The target is a cyclase/dehydrase from Acidiphilium, possibly a single domain of the full protein, and the binder is a 71-residue minibinder.

Target sequence: MASCRIERRLAIPVAAAYDLIADIESYPRFVPFWLSATILERTARRMTVRQAVSIMGLRMDFVSAATLDPPHRIAIRSASHPFRDFALSWSLREMRPAATLIRAELAVEFDSRPLDAMASRLVPVLLWRVVAAFEREARGRAAHPARR

Starting binder: SREERLNVKQPGRLASGELIEVSAREIDEAFAVLIAVVRDGASTKTSEFKRADAILDAVKDDDPAMRLLDN

Predicted complex (target, then binder):
Amino acid sequence: MASCRIERRLAIPVAAAYDLIADIESYPRFVPFWLSATILERTARRMTVRQAVSIMGLRMDFVSAATLDPPHRIAIRSASHPFRDFALSWSLREMRPAATLIRAELAVEFDSRPLDAMASRLVPVLLWRVVAAFEREARGRAAHPARR
Amino acid sequence: SREERLNVKQPGRLASGELIEVSAREIDEAFAVLIAVVRDGASTKTSEFKRADAILDAVKDDDPAMRLLDN
């Protein structure tokens, strides 16, 4: 199992940071690797998403289930191909009225032995690129709040 | 631009302890080499793979926020 944790400050309020991370159908516009994301089911506390990502030509289609605790926590899991186990959690805490500390924790086990053998090298880079995309998107929204 | 973004450098630390600078392009190239093992059945015993693996190992802890939270 490969795991990684990243902590990053976003220059937006905690509710806005939560909405940004929870708006998974927007990910193909700005998050690297995302090809598509479709919410299959949503309640106030849960969300099921079908998504496709491509990592250097390696396509992975999967369904994930998220537990929502706005504005402070999103916990995402999958145990369907390509994952034997996938767990990603976002913890959000207000630092100041316009600054949010986010913590992303990712743990992955793939159901493919060759891919899982590479996971400790791949997972940190994947998570870093995703978190950097959120930071960039948050910075753009802070500069132009009327444009989303 | 995409070309400017690919040329941005970041620090990394080799297993020897040596500090290096690696561009986003070099990281993408290393990533593609590792993915080729899974996608195409490429060998992991080549010098190309070993360099790619070393690069990705060297940059996994380069973000100060990551270092504070890494396992």

The site combines a helical stretch of the target, from P114 to R136, with the strand and loop residues I55 to L58 and the strand residue R8. It mixes greasy side chains such as M56, M118, L122 and W128 with arginines such as R121 and R129. The binder meets it with its second, third and fourth helices.

None of these binders was made or tested, so every structure and binding effect is a prediction. Each step applies one or two swaps to the baseline, the best design so far.

What happens with D28K and A65E together? The binder's D28, in helix 2, lies against the target's M56 and forms a salt bridge with R129. A65, in helix 4, has no steady contact.

Result: The modelled interaction gets weaker, and the binder has no reliable pose. A lysine beside R129 could be repelled, but its effect cannot be separated from that of A65E. Neither swap is kept.

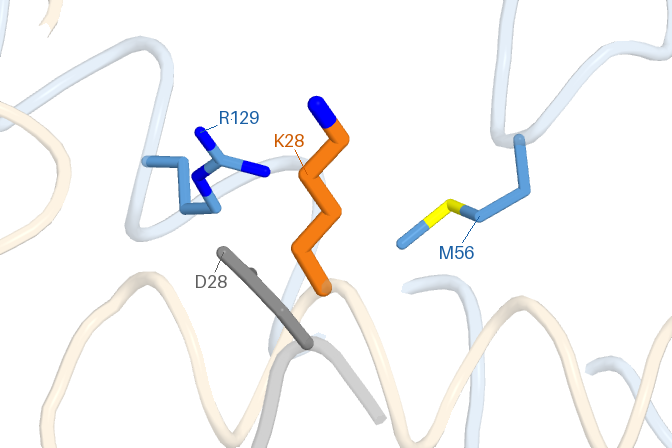
D28K near the target's M56 and R129, with the old side chain in gray, the new one in orange and target residues in blue. Here and below, any dashes link polar atoms that lie close in one sampled model; the text follows the consensus of the predictions, so the two can differ.

What does D53A do? D53, in the binder's helix 3, rests against the target's R121 and pairs with its charge.

Result: A large predicted gain, and this design becomes the baseline. Alanine still touches R121 without the salt bridge. The pose shifts, bringing the binder's R39 against G57 and its V59 against W128, while D28 leaves M56. The binder's D57 also pairs with R121, so a second acid may have been unnecessary, and a smaller side chain may let the helix settle better.

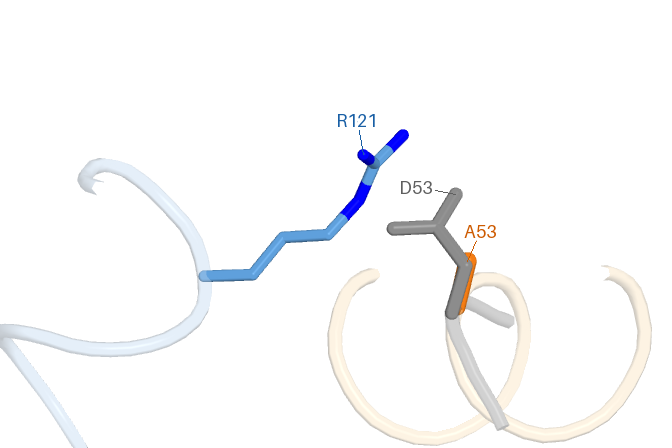
D53A beside the target's R121.

How about F31M with D63P? F31, in helix 2, sits among the target's I55, M56, L122, V125 and L126. D63, in helix 4, has no lasting contact.

Result: Predicted affinity is higher, and both swaps join the baseline. M31 keeps the ring's partners except I55, and P63 reaches the target's R8. The binder's D28 and I35 pick up M56, though I35 loses L122 and the new R39 and V59 contacts go. Flexible methionine may fit the greasy patch better, or proline may steady the start of helix 4. Either could be responsible.

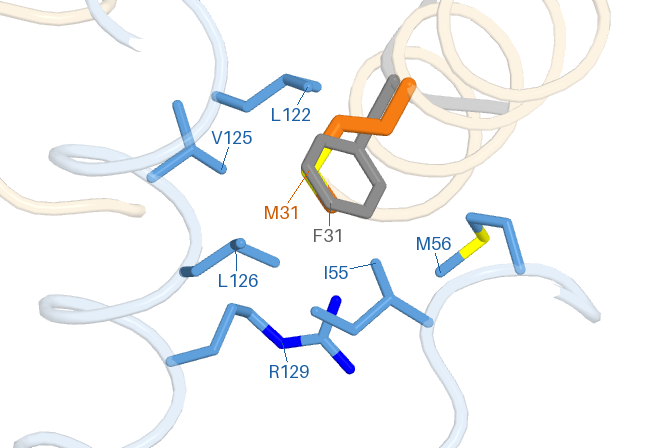
F31M among the target's I55, M56, L122, V125, L126 and R129.

Where does D28L lead? In the baseline, D28 touches the target's M56 and still has its salt bridge to R129.

Result: The swap is predicted to boost binding and is carried forward. Leucine lies against both M56 and R129, and the pose moves. The binder's I35 regains L122, R39 regains G57 and K60 meets S120. Its A32 eases off M56, and its R5 leaves the like-charged R136. Nonpolar contact with methionine and the arginine's carbon stem seems to serve better here than a charge pair, so the lost salt bridge alone is unlikely to explain the first step.

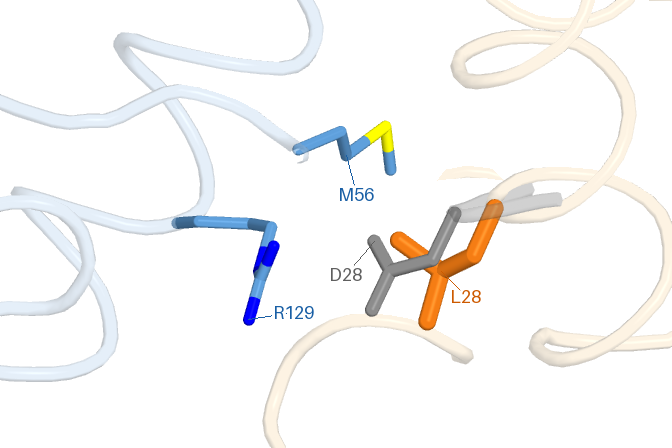
D28L with the target's M56 and R129.

Does A32G make a difference? A32, in helix 2, only grazes the target's M56.

Result: Predicted binding is essentially unchanged, so the baseline stays. Glycine grazes M56 too, and the binder's K60 slips off S120. The alanine's methyl group apparently adds little.

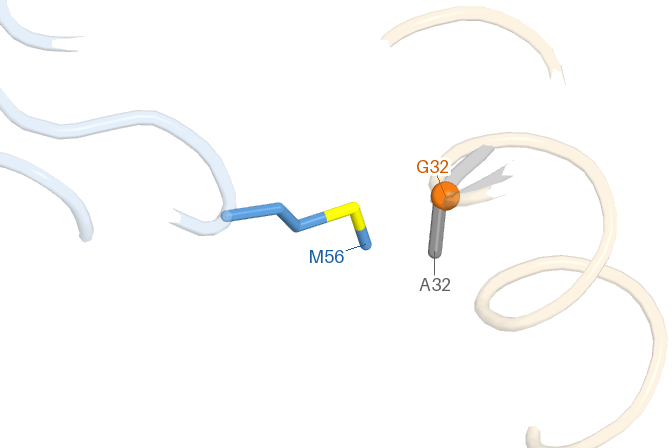
A32G next to the target's M56.

What comes of I27W? This helix 2 isoleucine makes only faint contact with the target's V125.

Result: The modelled interaction gets much weaker, and the swap is dropped. Tryptophan does press on V125, but the binder's M31 trades V125 and L126 for R121, L28 loses R129, and I35 and V38 pick up M118. The bulky ring probably pries its neighbors away from their hydrophobic partners.

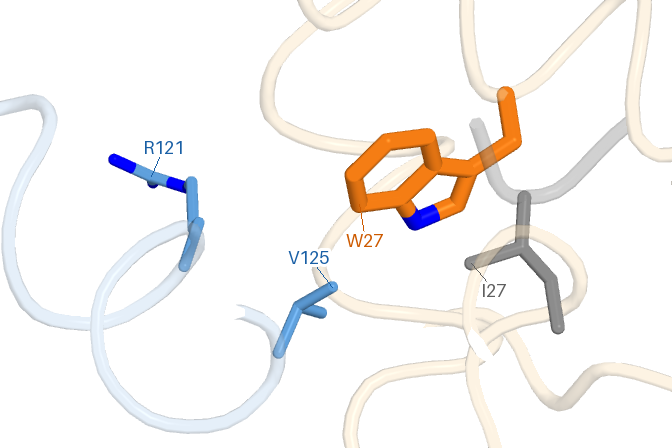
I27W with the target's R121 and V125.

What if A32G is paired with S47A? A32 brushes the target's M56, while S47, in helix 3, has no steady partner on the target.

Result: The pair is predicted to be harmless but no improvement, and it is not kept. G32 still brushes M56 and A47 finds no partner, consistent with both being peripheral.

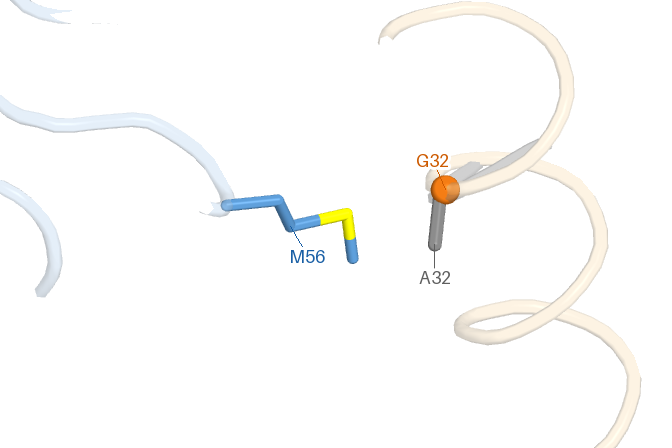
A32G, from the pair with S47A, near the target's M56.

And A32G with D61K? Alongside the alanine at the edge of M56, this reverses a charge in helix 3, where D61 makes no regular contact with the target.

Result: There is no clear predicted gain or loss, and the baseline holds. G32 stays at the fringe of M56, and K61 does not engage the target, which may be why the reversal is tolerated. The binder's K60 exchanges its packing against S120 for a hydrogen bond to that residue's backbone.

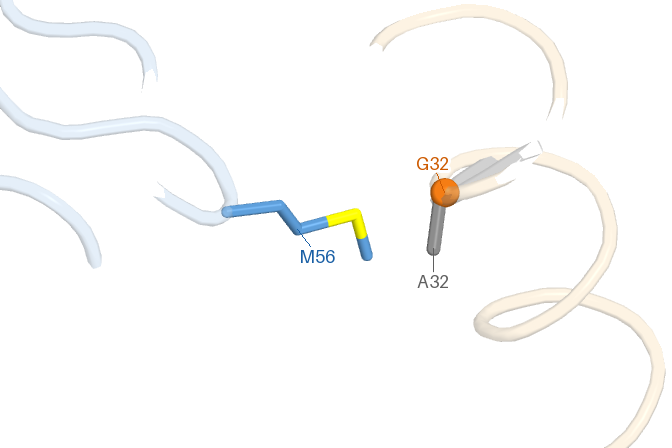
A32G, from the pair with D61K, near the target's M56.

What is the effect of D57E? The binder's D57, in helix 3, lies against the target's R121 and forms a salt bridge with it.

Result: Predicted affinity is far lower, with no dependable pose, and aspartate stays. Glutamate has the same charge but is one carbon longer, which suggests that this pairing depends on exact reach.

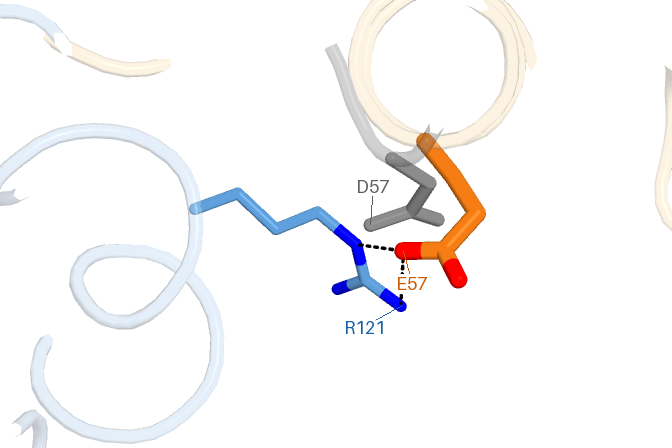
D57E beside the target's R121.

How do L69S and N71L fare? L69, in helix 4, lightly touches the target's V125, W128, R129 and A132. N71, the binder's last residue, just reaches R136.

Result: A large predicted loss, so both are discarded. Neither new residue holds a contact. The binder's M66 loses V125 and its backbone hydrogen bond to W128, and K60 loses S120. Leucine 69 may help seat helix 4, though N71L could share the blame.

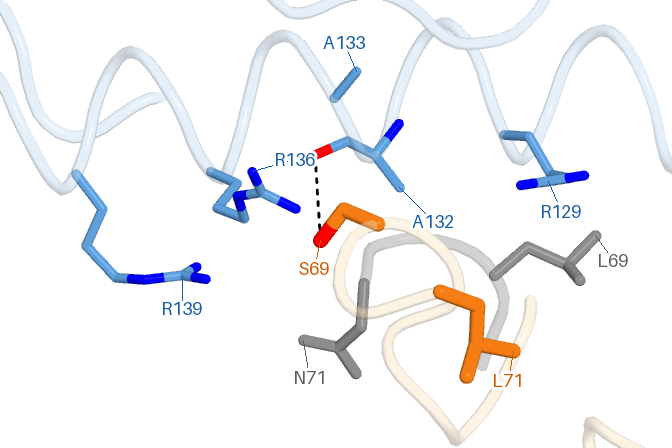
L69S and N71L near the target's R129, A132, A133, R136 and R139, with the old binder laid onto the new pose.

What about K60W with D70Q? K60, in helix 3, rests on the target's S120 and P124. D70, in helix 4, forms a salt bridge with R8, a hydrogen bond with W128 and a backbone hydrogen bond with R136, while lying near the like-charged E135.

Result: Together they are predicted to diminish binding sharply, and no trustworthy pose emerges. Tryptophan may be too large for its spot, and glutamine lacks the charge to pair with R8. Either could account for the loss, and neither is kept.

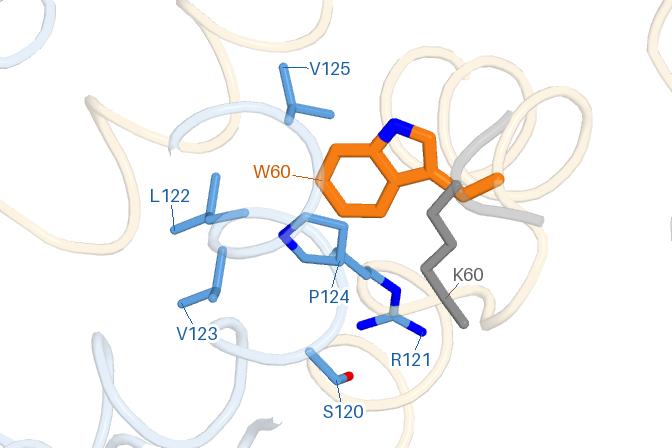
K60W by the target's S120 to V125, with the variant laid onto the earlier design's pose.

What follows from A53V plus L69F? A53 touches the target's R121, and L69 skims V125, W128, R129 and A132. Both swaps add bulk.

Result: The modelled interaction gets far weaker, and the baseline is retained. V53 still meets R121 and F69 lies on R129, but helix 4 rearranges its contacts. The binder's P63 gains W128, M66 gains R129 and R67 pairs with E135. Meanwhile M66 loses its backbone hydrogen bond to W128, L28 loses R129 and K60 loses S120. The ring may displace L28, or branched valine may suit helix 3 poorly.

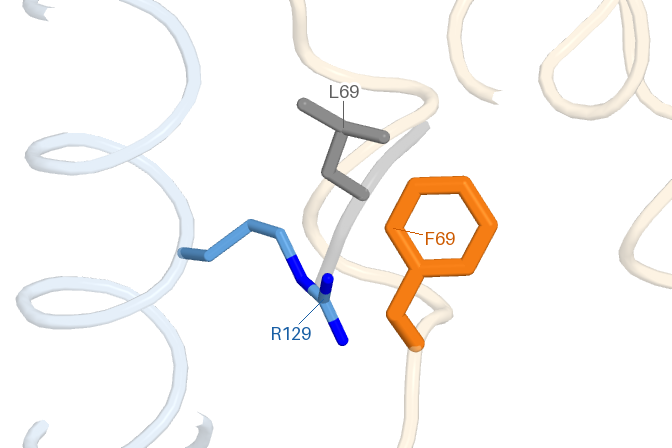
L69F by the target's R129, with the old binder laid onto the new pose.

What does L69G do alone? It removes the side chain that makes those light contacts with the target's V125, W128, R129 and A132.

Result: This is predicted to be very harmful, so leucine remains. Glycine has no steady contact and the pose shifts. The binder's M66 again loses V125 and the hydrogen bond to W128, and K60 leaves S120. That hydrogen bond disappears in every design altered at position 69, suggesting that leucine's size and shape hold helix 4 in place, although glycine could also loosen the helix itself.

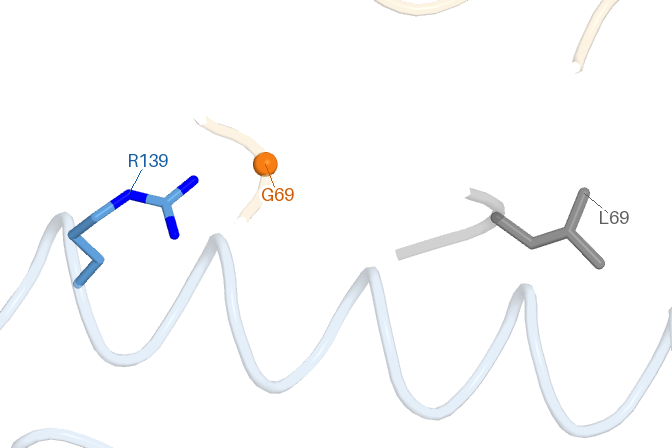
L69G with the target's R139, the old binder laid onto the new pose.

Does V8A matter? V8 sits in a binder loop with no consistent target contact.

Result: Predicted affinity is about the same, and the swap is not adopted. Alanine also stays clear of the target, which likely explains the indifference.

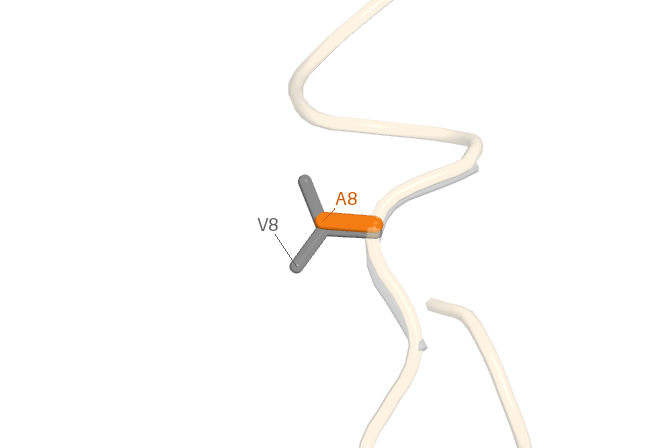
V8A, with no target residue close enough to draw.

What changes with P64D? P64, early in helix 4, has no stable contact with the target.

Result: The modelled interaction holds roughly steady, as does the baseline. Aspartate finds no partner either. The binder's R2 comes near the target's like-charged R129, at no evident cost.

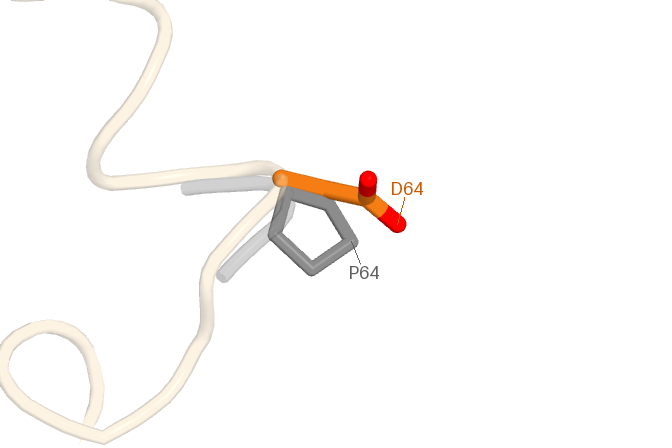
P64D, with no target residue near enough to show.

How does S47A behave by itself? This helix 3 serine has no regular contact with the target.

Result: The swap is predicted to be neutral and is left out. A47 makes no steady contact, and the binder's R2 again approaches R129. As in the pair with A32G, the serine's hydroxyl seems dispensable.

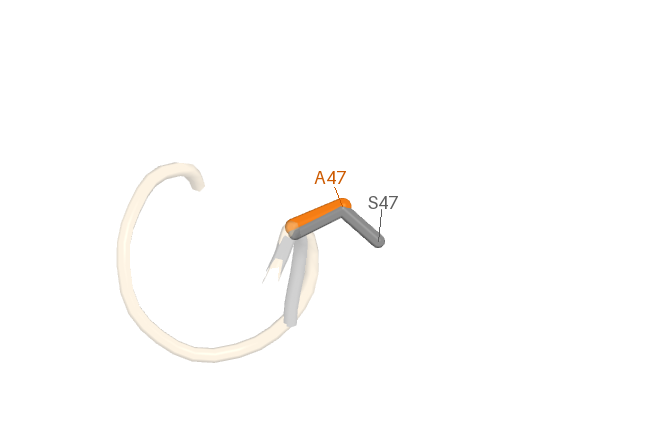
S47A, with no target residue within drawing range.

What happens with D57Y? It puts an aromatic ring where the binder's aspartate touches the target's R121 and pairs with its charge.

Result: A steep predicted loss, with no convincing pose, and the swap is rejected. Tyrosine removes the charge and adds bulk. Taken with D57E, this suggests the position needs a side chain that is both acidic and short.

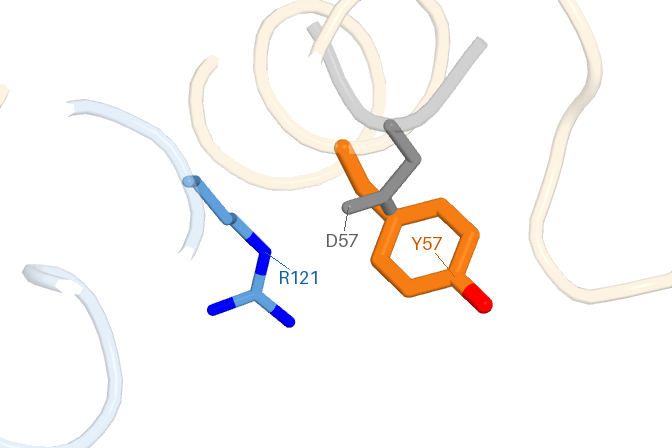
D57Y beside the target's R121.

The best design overall carries D28L, F31M, D53A and D63P. Its predicted binding is far stronger than that of the starting binder, and its interface is modelled with confidence.

Final binder: SREERLNVKQPGRLASGELIEVSAREILEAMAVLIAVVRDGASTKTSEFKRAAAILDAVKDDPPAMRLLDN

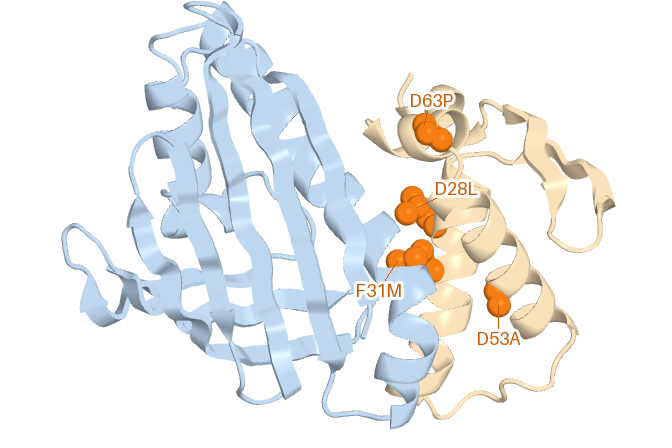
The final complex, with the target in pale blue, the binder in pale orange and the side chains that differ from the start as orange spheres.

For this target, the predictions favor a hydrophobic face on the binder's helix 2. L28 covers the target's M56 and R129, while M31, L34, I35, V37 and V38 spread over the greasy surface that includes L58, L115, M118, L122, V125 and L126. R39 adds a hydrogen bond to the backbone of M56. On helix 3, the predictions favor meeting the target's R121 with a small alanine at position 53 and a short acid, aspartate, at 57.

On helix 4, they favor keeping leucine at 69, which appears to support M66 against the target's W128. D70 pairs with R8 and K60 rests on S120 and P124, though these two were only changed together, just as M31 and P63 only arrived together. Binder positions 8, 32, 47, 61 and 64 tolerate the swaps tried. The changes to avoid are a bulky ring at 27, a longer or aromatic side chain at 57, the loss of leucine at 69 and, less certainly, a positive charge at 28.